Target, a low molecular weight phosphatase family protein from Microbacterium testaceum: MLNILVVCTGNICRSPLVERLLTNHLVDIPVRVASAGTRARAGAPMTPEATHMALQNGCEPEGVARHTATLLDAGALSWADWTIAMDRSHRRQIVELQPGLMSRAFTLRELARLVEGVNDDTLLEIARRSGDASAGGRAAEMLTFAATRRGVVEPPASPEDDDVVDPYRRSGTTYERSTSQILSALPTVERLARLAVRDVARERIG

Starting binder: MLKHVMNIVRYLVWDWGLSKEQVKKIKELAKKYDEEYEKGKVRVEQSAIKDENGILYFNIKIVDAKTGEEIESESFDLGKVQ

Computed backbone of the complex, before any changes:
């Protein structure tokens, strides 16, 4: 089982949308997706605008309606094999909460940029370096590799280029832009997840 | 090495706001090992640790590419983050 945690500020706009999209797109593989907010008000539902974006993009209505915001804590970070931030402030806060994650916490758009040029065979070979044949161990190797690419892949022109814009209390146009940024980068997370659980490194019962 | 290290520095500046003096020390370290890096003799490692007082430190290390032995390192106080 691969555990993915998505992090934003309020856990009502960006991270629950990513959670719902990934849950929908990855229903066929052993992945769990959760989300949390660095300043979440526990129990808060998705905003109406984020709900609309989720439904428009094929997410299950019942799952969207059932979402309740969760405050990010050390327990959530320990549960996650992958921690994905919506913007650089969330990445910073994740590392401040758990410094060991500096080389394994990325913004969504950063991760997409870093691994865009890496073929599947390379990613599978890296995943197989795990002495732990679990999906989590293979996933950790892939993100450690992604961190090394920070040194060699051209950085963005500005830090905002790796961010998903915060749509909270902003226009429907900003919500559309935020959603477009998510949809553009999301296939990378899906690709990595599918490679991490690929039966090339078939389950071995020990 | 300078490009590799400066890509890492950019993240630190963006996320925690390194001082000009801290950036200068990192640049000096990168220039010192630039030839050995191009030859594949050394590599760069980074890490972070929070001490008992809640102060976050960033470490950058130059290590031997084959043995992993530390050759030189710099440590940077990023401030209290509790």
């Amino acid at each position: 089982m691969l555990n993915i945690l998505v992090v934003c500020t309020g856990n009502i706009c960006r991270s629950p949308l990513v959670e719902r999209l990934l849950t929908n797109h990855l229903v066929d593989i052993p992945v769990r997706v959760a989300s949390a907010g660095t300043r979440a008000r526990a129990g808060a539902p998705m905003t109406p605008e984020a709900t609309h974006m989720a439904l428009q993009n094929g997410c299950e209505p019942e799952g969207v309606a059932r979402h309740t915001a969760t405050l990010l804590d050390a327990g959530a970070l320990s549960w996650a094999d992958w921690t994905i931030a919506m913007d650089r402030s969330h990445r910073r806060q994740i590392v401040e909460l758990q410094p060991g994650l500096m080389s394994r916490a990325f913004t969504l758009r950063e991760l997409a940029r870093l691994v865009e040029g890496v073929n599947d065979d390379t990613l599978l070979e890296i995943a197989r370096r795990s002495g732990d044949a679990s999906a989590g161990g293979r996933a950790a190797e892939m993100l450690t590799f992604a961190a090394t690419r920070r040194g060699v892949v051209e950085p963005p022109a500005s830090p905002e280029d790796d961010d998903v814009v915060d749509p909270y209390r902003r226009s429907g146009t900003t919500y559309e832009r935020s959603t477009s940024q998510i949809l553009s980068a999301l296939p990378t997370v899906e690709r990595l997840a599918r490679l991490a659980v690929r039966d090339v490194a078939r389950e071995r019962i020990g | 090495m300078l490009k590799h290290v400066m890509n890492i520095v950019r993240y630190l500046v963006w996320d925690w706001g390194l001082s000009k003096e801290q950036v200068k020390k990192i640049k000096e370290l990168a220039k010192k090992y630039d030839e050995e890096y191009e030859k594949g003799k050394v590599r760069v490692e980074q890490s972070a640790i929070k001490d008992e007082n809640g102060i976050l430190y960033f470490n950058i290390k130059i290590v031997d590419a084959k043995t992993g032995e530390e050759i030189e390192s710099e440590s940077f106080d990023l401030g209290k983050v509790q």

All structures and binding changes here are computed predictions, not measurements.

## Round 1: I8M

Problem. Binder residue I8, in the first helix, has no steady contact with the target. What would you expect from I8M?

Solution. Expect stronger predicted binding. M8 rests against target R150 and G151, while binder W14 loses touch with target S158. The longer, flexible methionine probably reaches a surface that branched isoleucine cannot. This design becomes the reference, the best so far, on which further edits are made.

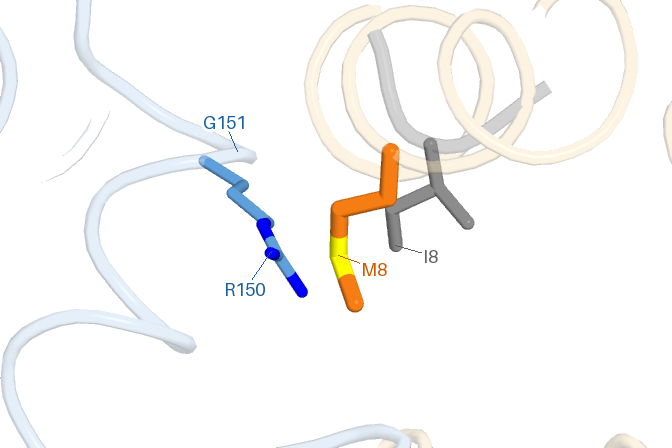
I8M beside target R150 and G151, with the old side chain gray, the new one orange and target residues blue. Throughout, dashed lines are the polar contacts of just the one model drawn; only those that persist from model to model count as bonds in the text.

## Round 2: H4L + Y11N

Problem. On the same helix, H4 touches target G151, while Y11 contacts target R91, E110 and R150 and hydrogen-bonds to R113. If you try H4L + Y11N, what do you anticipate?

Solution. A predicted decline, so the reference stands. L4 still touches G151. N11 trades the tyrosine's contacts for a hydrogen bond to target R88, which binder W14 and D15 also gain contacts with. However, binder N7 loses target G151, and M8 loses target R150. That loosening may outweigh the gains, though neither edit can be blamed alone.

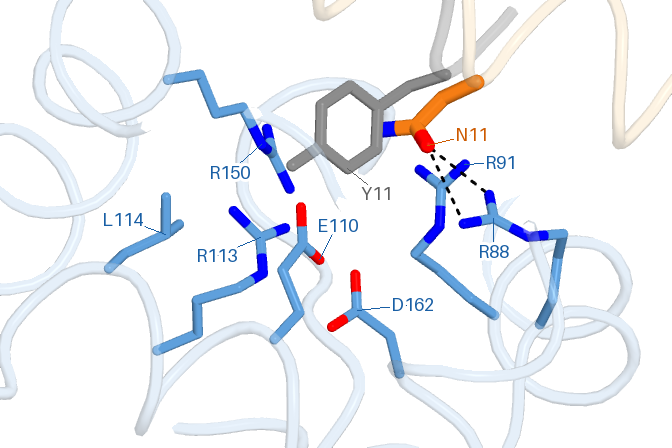
Y11N with target R88, R91, E110, R113 and R150.

## Round 3: A48R + V81W

Problem. Binder A48, on the first strand, touches target P99 and M102, and V81, in the terminal loop, touches target E96. Would A48R + V81W mature affinity?

Solution. No, predicted affinity erodes sharply, and both edits are dropped. No reliable bound arrangement emerges, so there are no new contacts to inspect. Arginine may bring charge into a nonpolar patch, or tryptophan may crowd E96.

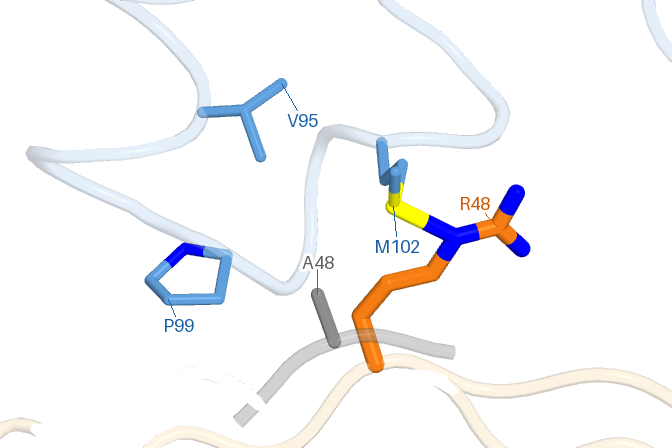
A48R with target V95, P99 and M102.

## Round 4: A48M

Problem. Binder A48 offers only a methyl group to target P99 and M102. What would you expect from A48M?

Solution. Expect stronger binding in the model. M48 keeps both partners and adds target V95. Elsewhere, binder Y11 gains a hydrogen bond to target E110, and binder W16 loses contact with M102. A flexible, uncharged side chain plausibly fills this hydrophobic patch more completely. The reference now carries I8M + A48M.

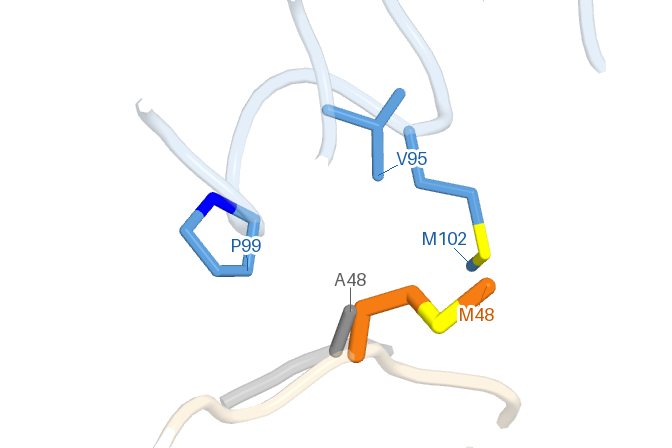
A48M with target V95, P99 and M102.

## Round 5: H4M

Problem. Binder H4 lies against target G151. If you try H4M on its own, what do you anticipate?

Solution. A computed decline, and H4 stays. M4 still touches G151, but binder R10 loses a salt bridge to target E154, and binder W14 loses its backbone hydrogen bond to target R88. Histidine may help seat the helix, although the local contact does not explain the difference.

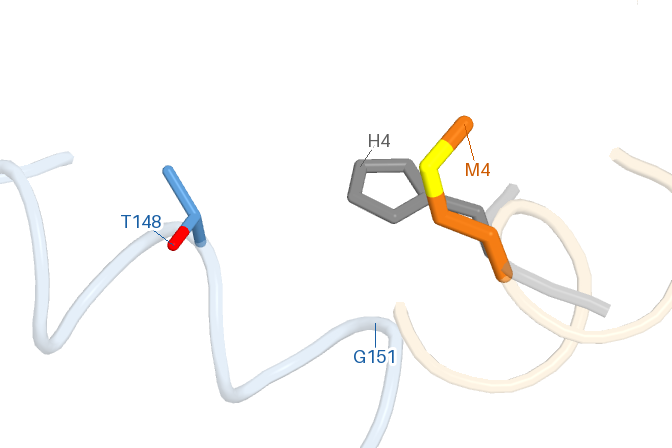
H4M with target T148 and G151.

## Round 6: K50L + L56G

Problem. Binder K50, on the first strand, hydrogen-bonds to the backbone of target E96. L56, on the second strand, touches target P99. Is K50L + L56G an affinity-maturing change?

Solution. No, modelled affinity falls steeply, and the reference is unchanged. The binder cannot be placed with confidence. Leucine's side chain cannot donate lysine's hydrogen bond, while glycine removes the cover over P99 and may destabilize the strand. Either could be responsible.

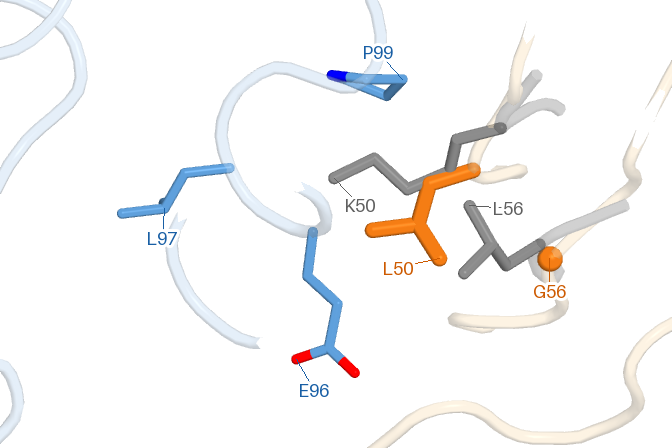
K50L + L56G with target E96, L97 and P99.

## Round 7: Y11N + A65V

Problem. Binder Y11 now contacts target R91 and R150 and hydrogen-bonds to E110 and R113. Loop residue A65 has no steady target partner. What would you expect from Y11N + A65V?

Solution. Expect roughly unchanged predicted binding, so neither edit is kept. N11 only grazes R91, E110 and R150, and V65 finds no steady partner. Binder R10 loses its salt bridge to target E154, and W14 loses target P155. The contacts do not explain the level outcome, but it suggests that tyrosine is dispensable.

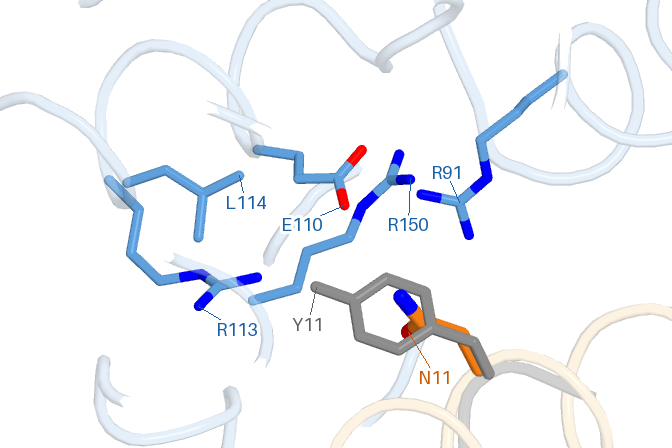
Y11N with target R91, E110, R113 and R150.

## Round 8: D15Y + F58I

Problem. Binder D15, on the first helix, forms a salt bridge with target R91 and touches R92. F58, on the second strand, meets target M102. What do you anticipate from D15Y + F58I?

Solution. A large predicted decline, with no dependable model of the complex. The pair is discarded. Tyrosine removes a negative charge facing arginines, and isoleucine offers M102 less surface than an aromatic ring. Both are plausible costs that this round cannot separate.

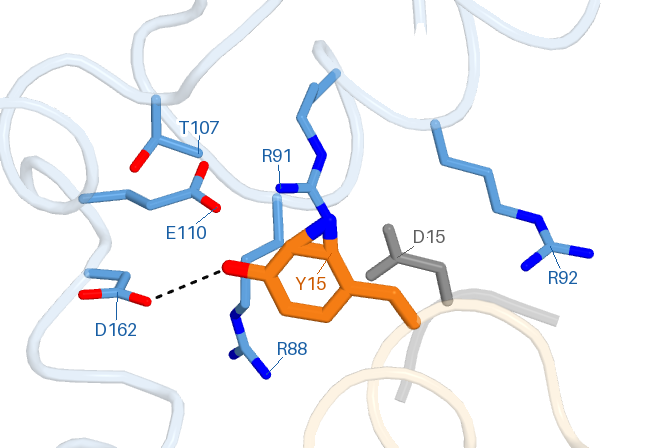
D15Y with target R88, R91, R92, T107, E110 and D162.

## Round 9: N7T + D15Y

Problem. Binder N7, in the first helix, hydrogen-bonds to the backbone of target G151 and touches G151 and P155. D15 pairs with target R91 and touches R92. Would N7T + D15Y mature affinity?

Solution. No, computed affinity erodes severely, and the reference holds. Again the binder's placement is uncertain. Threonine may be too short to reach the G151 backbone. D15Y is common to this round and round 8, which casts suspicion on it without isolating it.

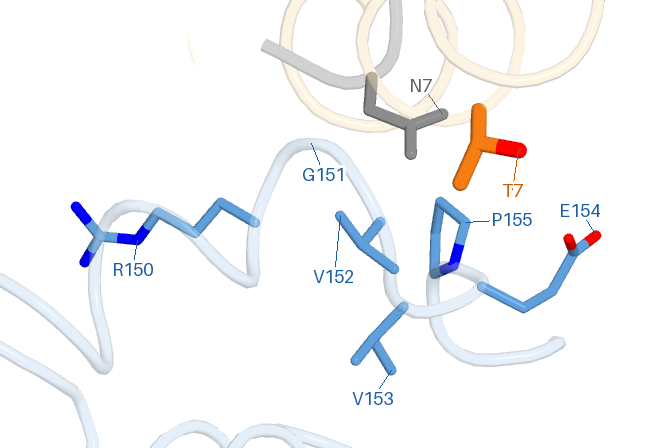
N7T with target R150 through P155.

## Round 10: W16Y

Problem. Binder W16, also on the first helix, lies against target R92, V95 and E96 and hydrogen-bonds to E96. What would you expect from W16Y?

Solution. Expect weaker predicted binding, so W16 remains. Y16 keeps only R92, and binder Y11 loses its hydrogen bond to target E110. Tryptophan's broad indole probably spans this surface while presenting its NH to E96, a geometry tyrosine does not reproduce.

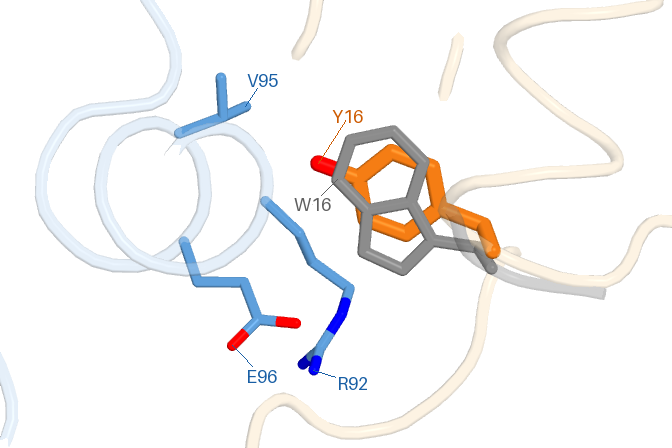
W16Y with target R92, V95 and E96.

## Round 11: E52K

Problem. Binder E52 sits in a loop without steady target contact. If you reverse its charge with E52K, what do you anticipate?

Solution. Essentially no change in modelled binding, and the edit is not kept. K52 has no steady partner either, so this position is probably too far from the target for its charge to matter much.

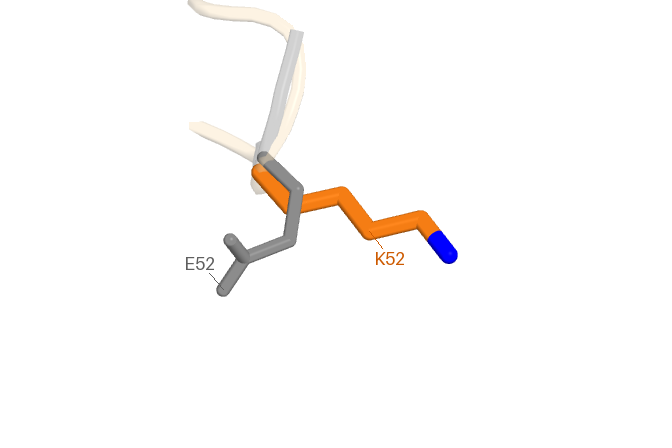
E52K, with no target residue close enough to be drawn.

## Round 12: R10Q + Y11N

Problem. On the first helix, binder R10 forms a salt bridge with target E154, touches P155 and hydrogen-bonds to the P156 backbone. Y11 contacts target R91, R150, E110 and R113. Would R10Q + Y11N mature affinity?

Solution. Yes, predicted affinity matures, and both edits join the reference. Q10 keeps only P155, but binder K3 takes over the salt bridge to E154. N11 hydrogen-bonds to target R88. Binder D15 gains a salt bridge to that arginine, and W14 rests against it in place of a backbone hydrogen bond.

The smaller asparagine may make room for R88, while glutamine removes positive charge near an arginine-rich surface. Y11N brought no predicted gain in rounds 2 and 7, and R10Q is untested alone, so the credit goes to the pair.

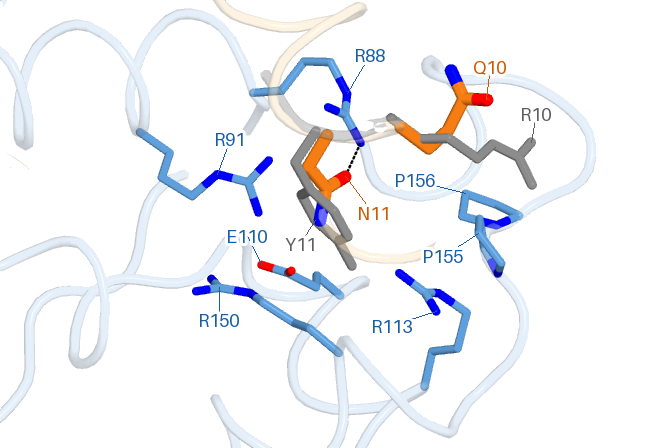
R10Q + Y11N with target R88, R91, E110, R113, R150, P155 and P156.

## Round 13: N7Q

Problem. Binder N7 still hydrogen-bonds to the target G151 backbone and touches G151 and P155. What would you expect from N7Q?

Solution. Expect about the same computed binding, so N7 stays. Q7 preserves those contacts and adds a hydrogen bond to the target V153 backbone, while binder N11 gains target R91. Binder Q10 loses P155, and W14 loses target S158. Either amide seems to suit this site, with the gains and losses perhaps cancelling.

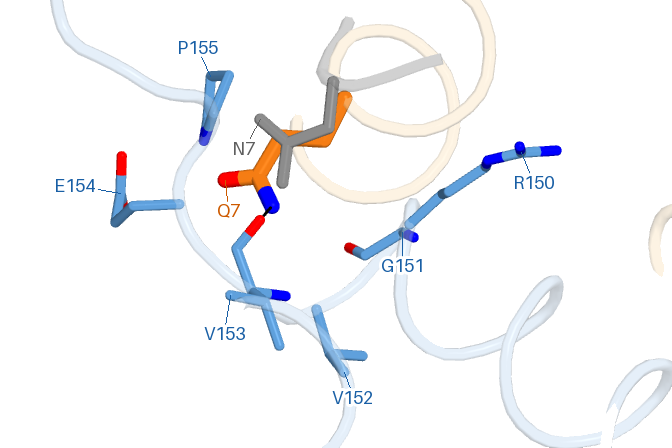
N7Q with target R150 through P155.

## Round 14: D15K

Problem. Binder D15 now forms salt bridges with target R88 and R91. If you try D15K, what do you anticipate?

Solution. A steep predicted decline, with no trustworthy bound structure. D15 is retained. Lysine probably turns attraction to the arginines into repulsion. Together with the D15Y variants, this single edit suggests that the site needs negative charge.

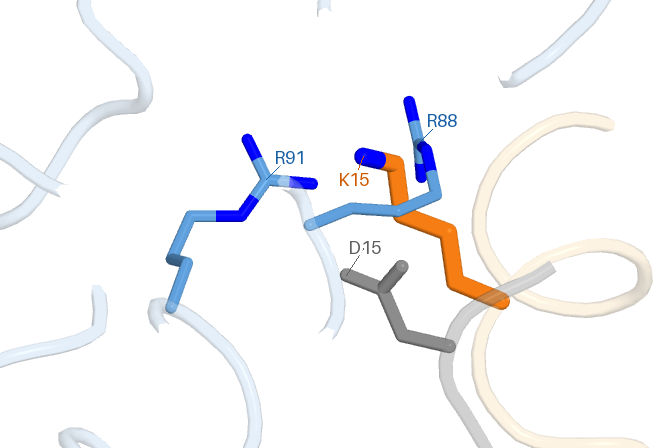
D15K laid onto the earlier design's pose, with target R88 and R91.

## Round 15: H4S + M48V

Problem. Binder H4 touches target G151, and M48 covers target V95, P99 and M102. Is H4S + M48V an affinity-maturing change?

Solution. No, it erodes predicted affinity, and the reference stands. V48 meets the same residues, though perhaps less snugly. S4 makes a backbone-to-backbone hydrogen bond with G151, as binder M8 does with target R150, and N11 gains a backbone hydrogen bond to target R88.

Meanwhile, binder K3 trades its E154 salt bridge for contact with target V152, and binder N7 and W16 lose their hydrogen bonds to G151 and E96. The helix may have shifted, but neither edit can be singled out.

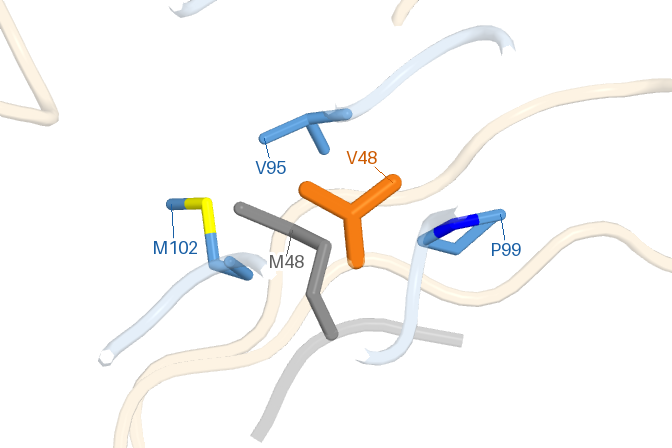
M48V with target V95, P99 and M102.

## What this target wants

The best design overall comes from round 12 and carries I8M + R10Q + Y11N + A48M. It is predicted to bind far better than the start, through a confidently modelled interface.

Final binder: MLKHVMNMVQNLVWDWGLSKEQVKKIKELAKKYDEEYEKGKVRVEQSMIKDENGILYFNIKIVDAKTGEEIESESFDLGKVQ

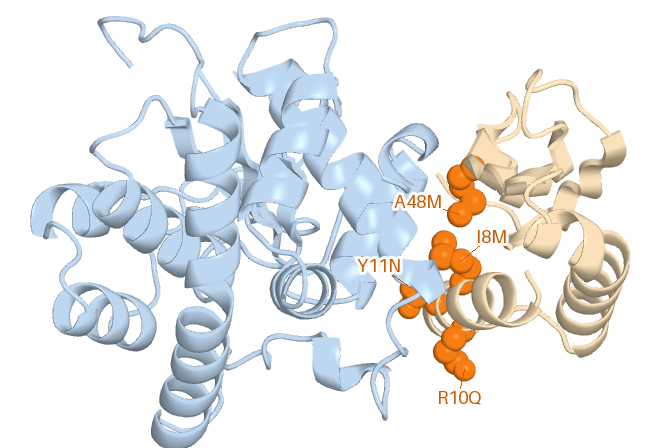
The final complex, with the target pale blue, the binder pale orange and side chains that differ from the start as orange spheres.

Along target R150 to P159, the predictions favor a binder helix with histidine at 4, an amide at 7 for the G151 backbone and methionine at 8. Binder K3 pairs with target E154, and W14 lies along the prolines.

At target R88 and R91, they favor aspartate at binder position 15, supported by the neutral polar pair Q10 and N11. Tryptophan is preferred to tyrosine at 16, where it spans target R92, V95 and E96.

For the hydrophobic patch of target V95, P99 and M102, they favor methionine at binder position 48. Nearby binder K50, L56, F58 and V81 are worth preserving, although each was changed only as part of a pair. The edits at loop positions 52 and 65 show no sign of mattering.

The predictions argue against positive charge or tyrosine at 15, replacing H4, shrinking W16, and putting charge into the hydrophobic patch or stripping side chains from it.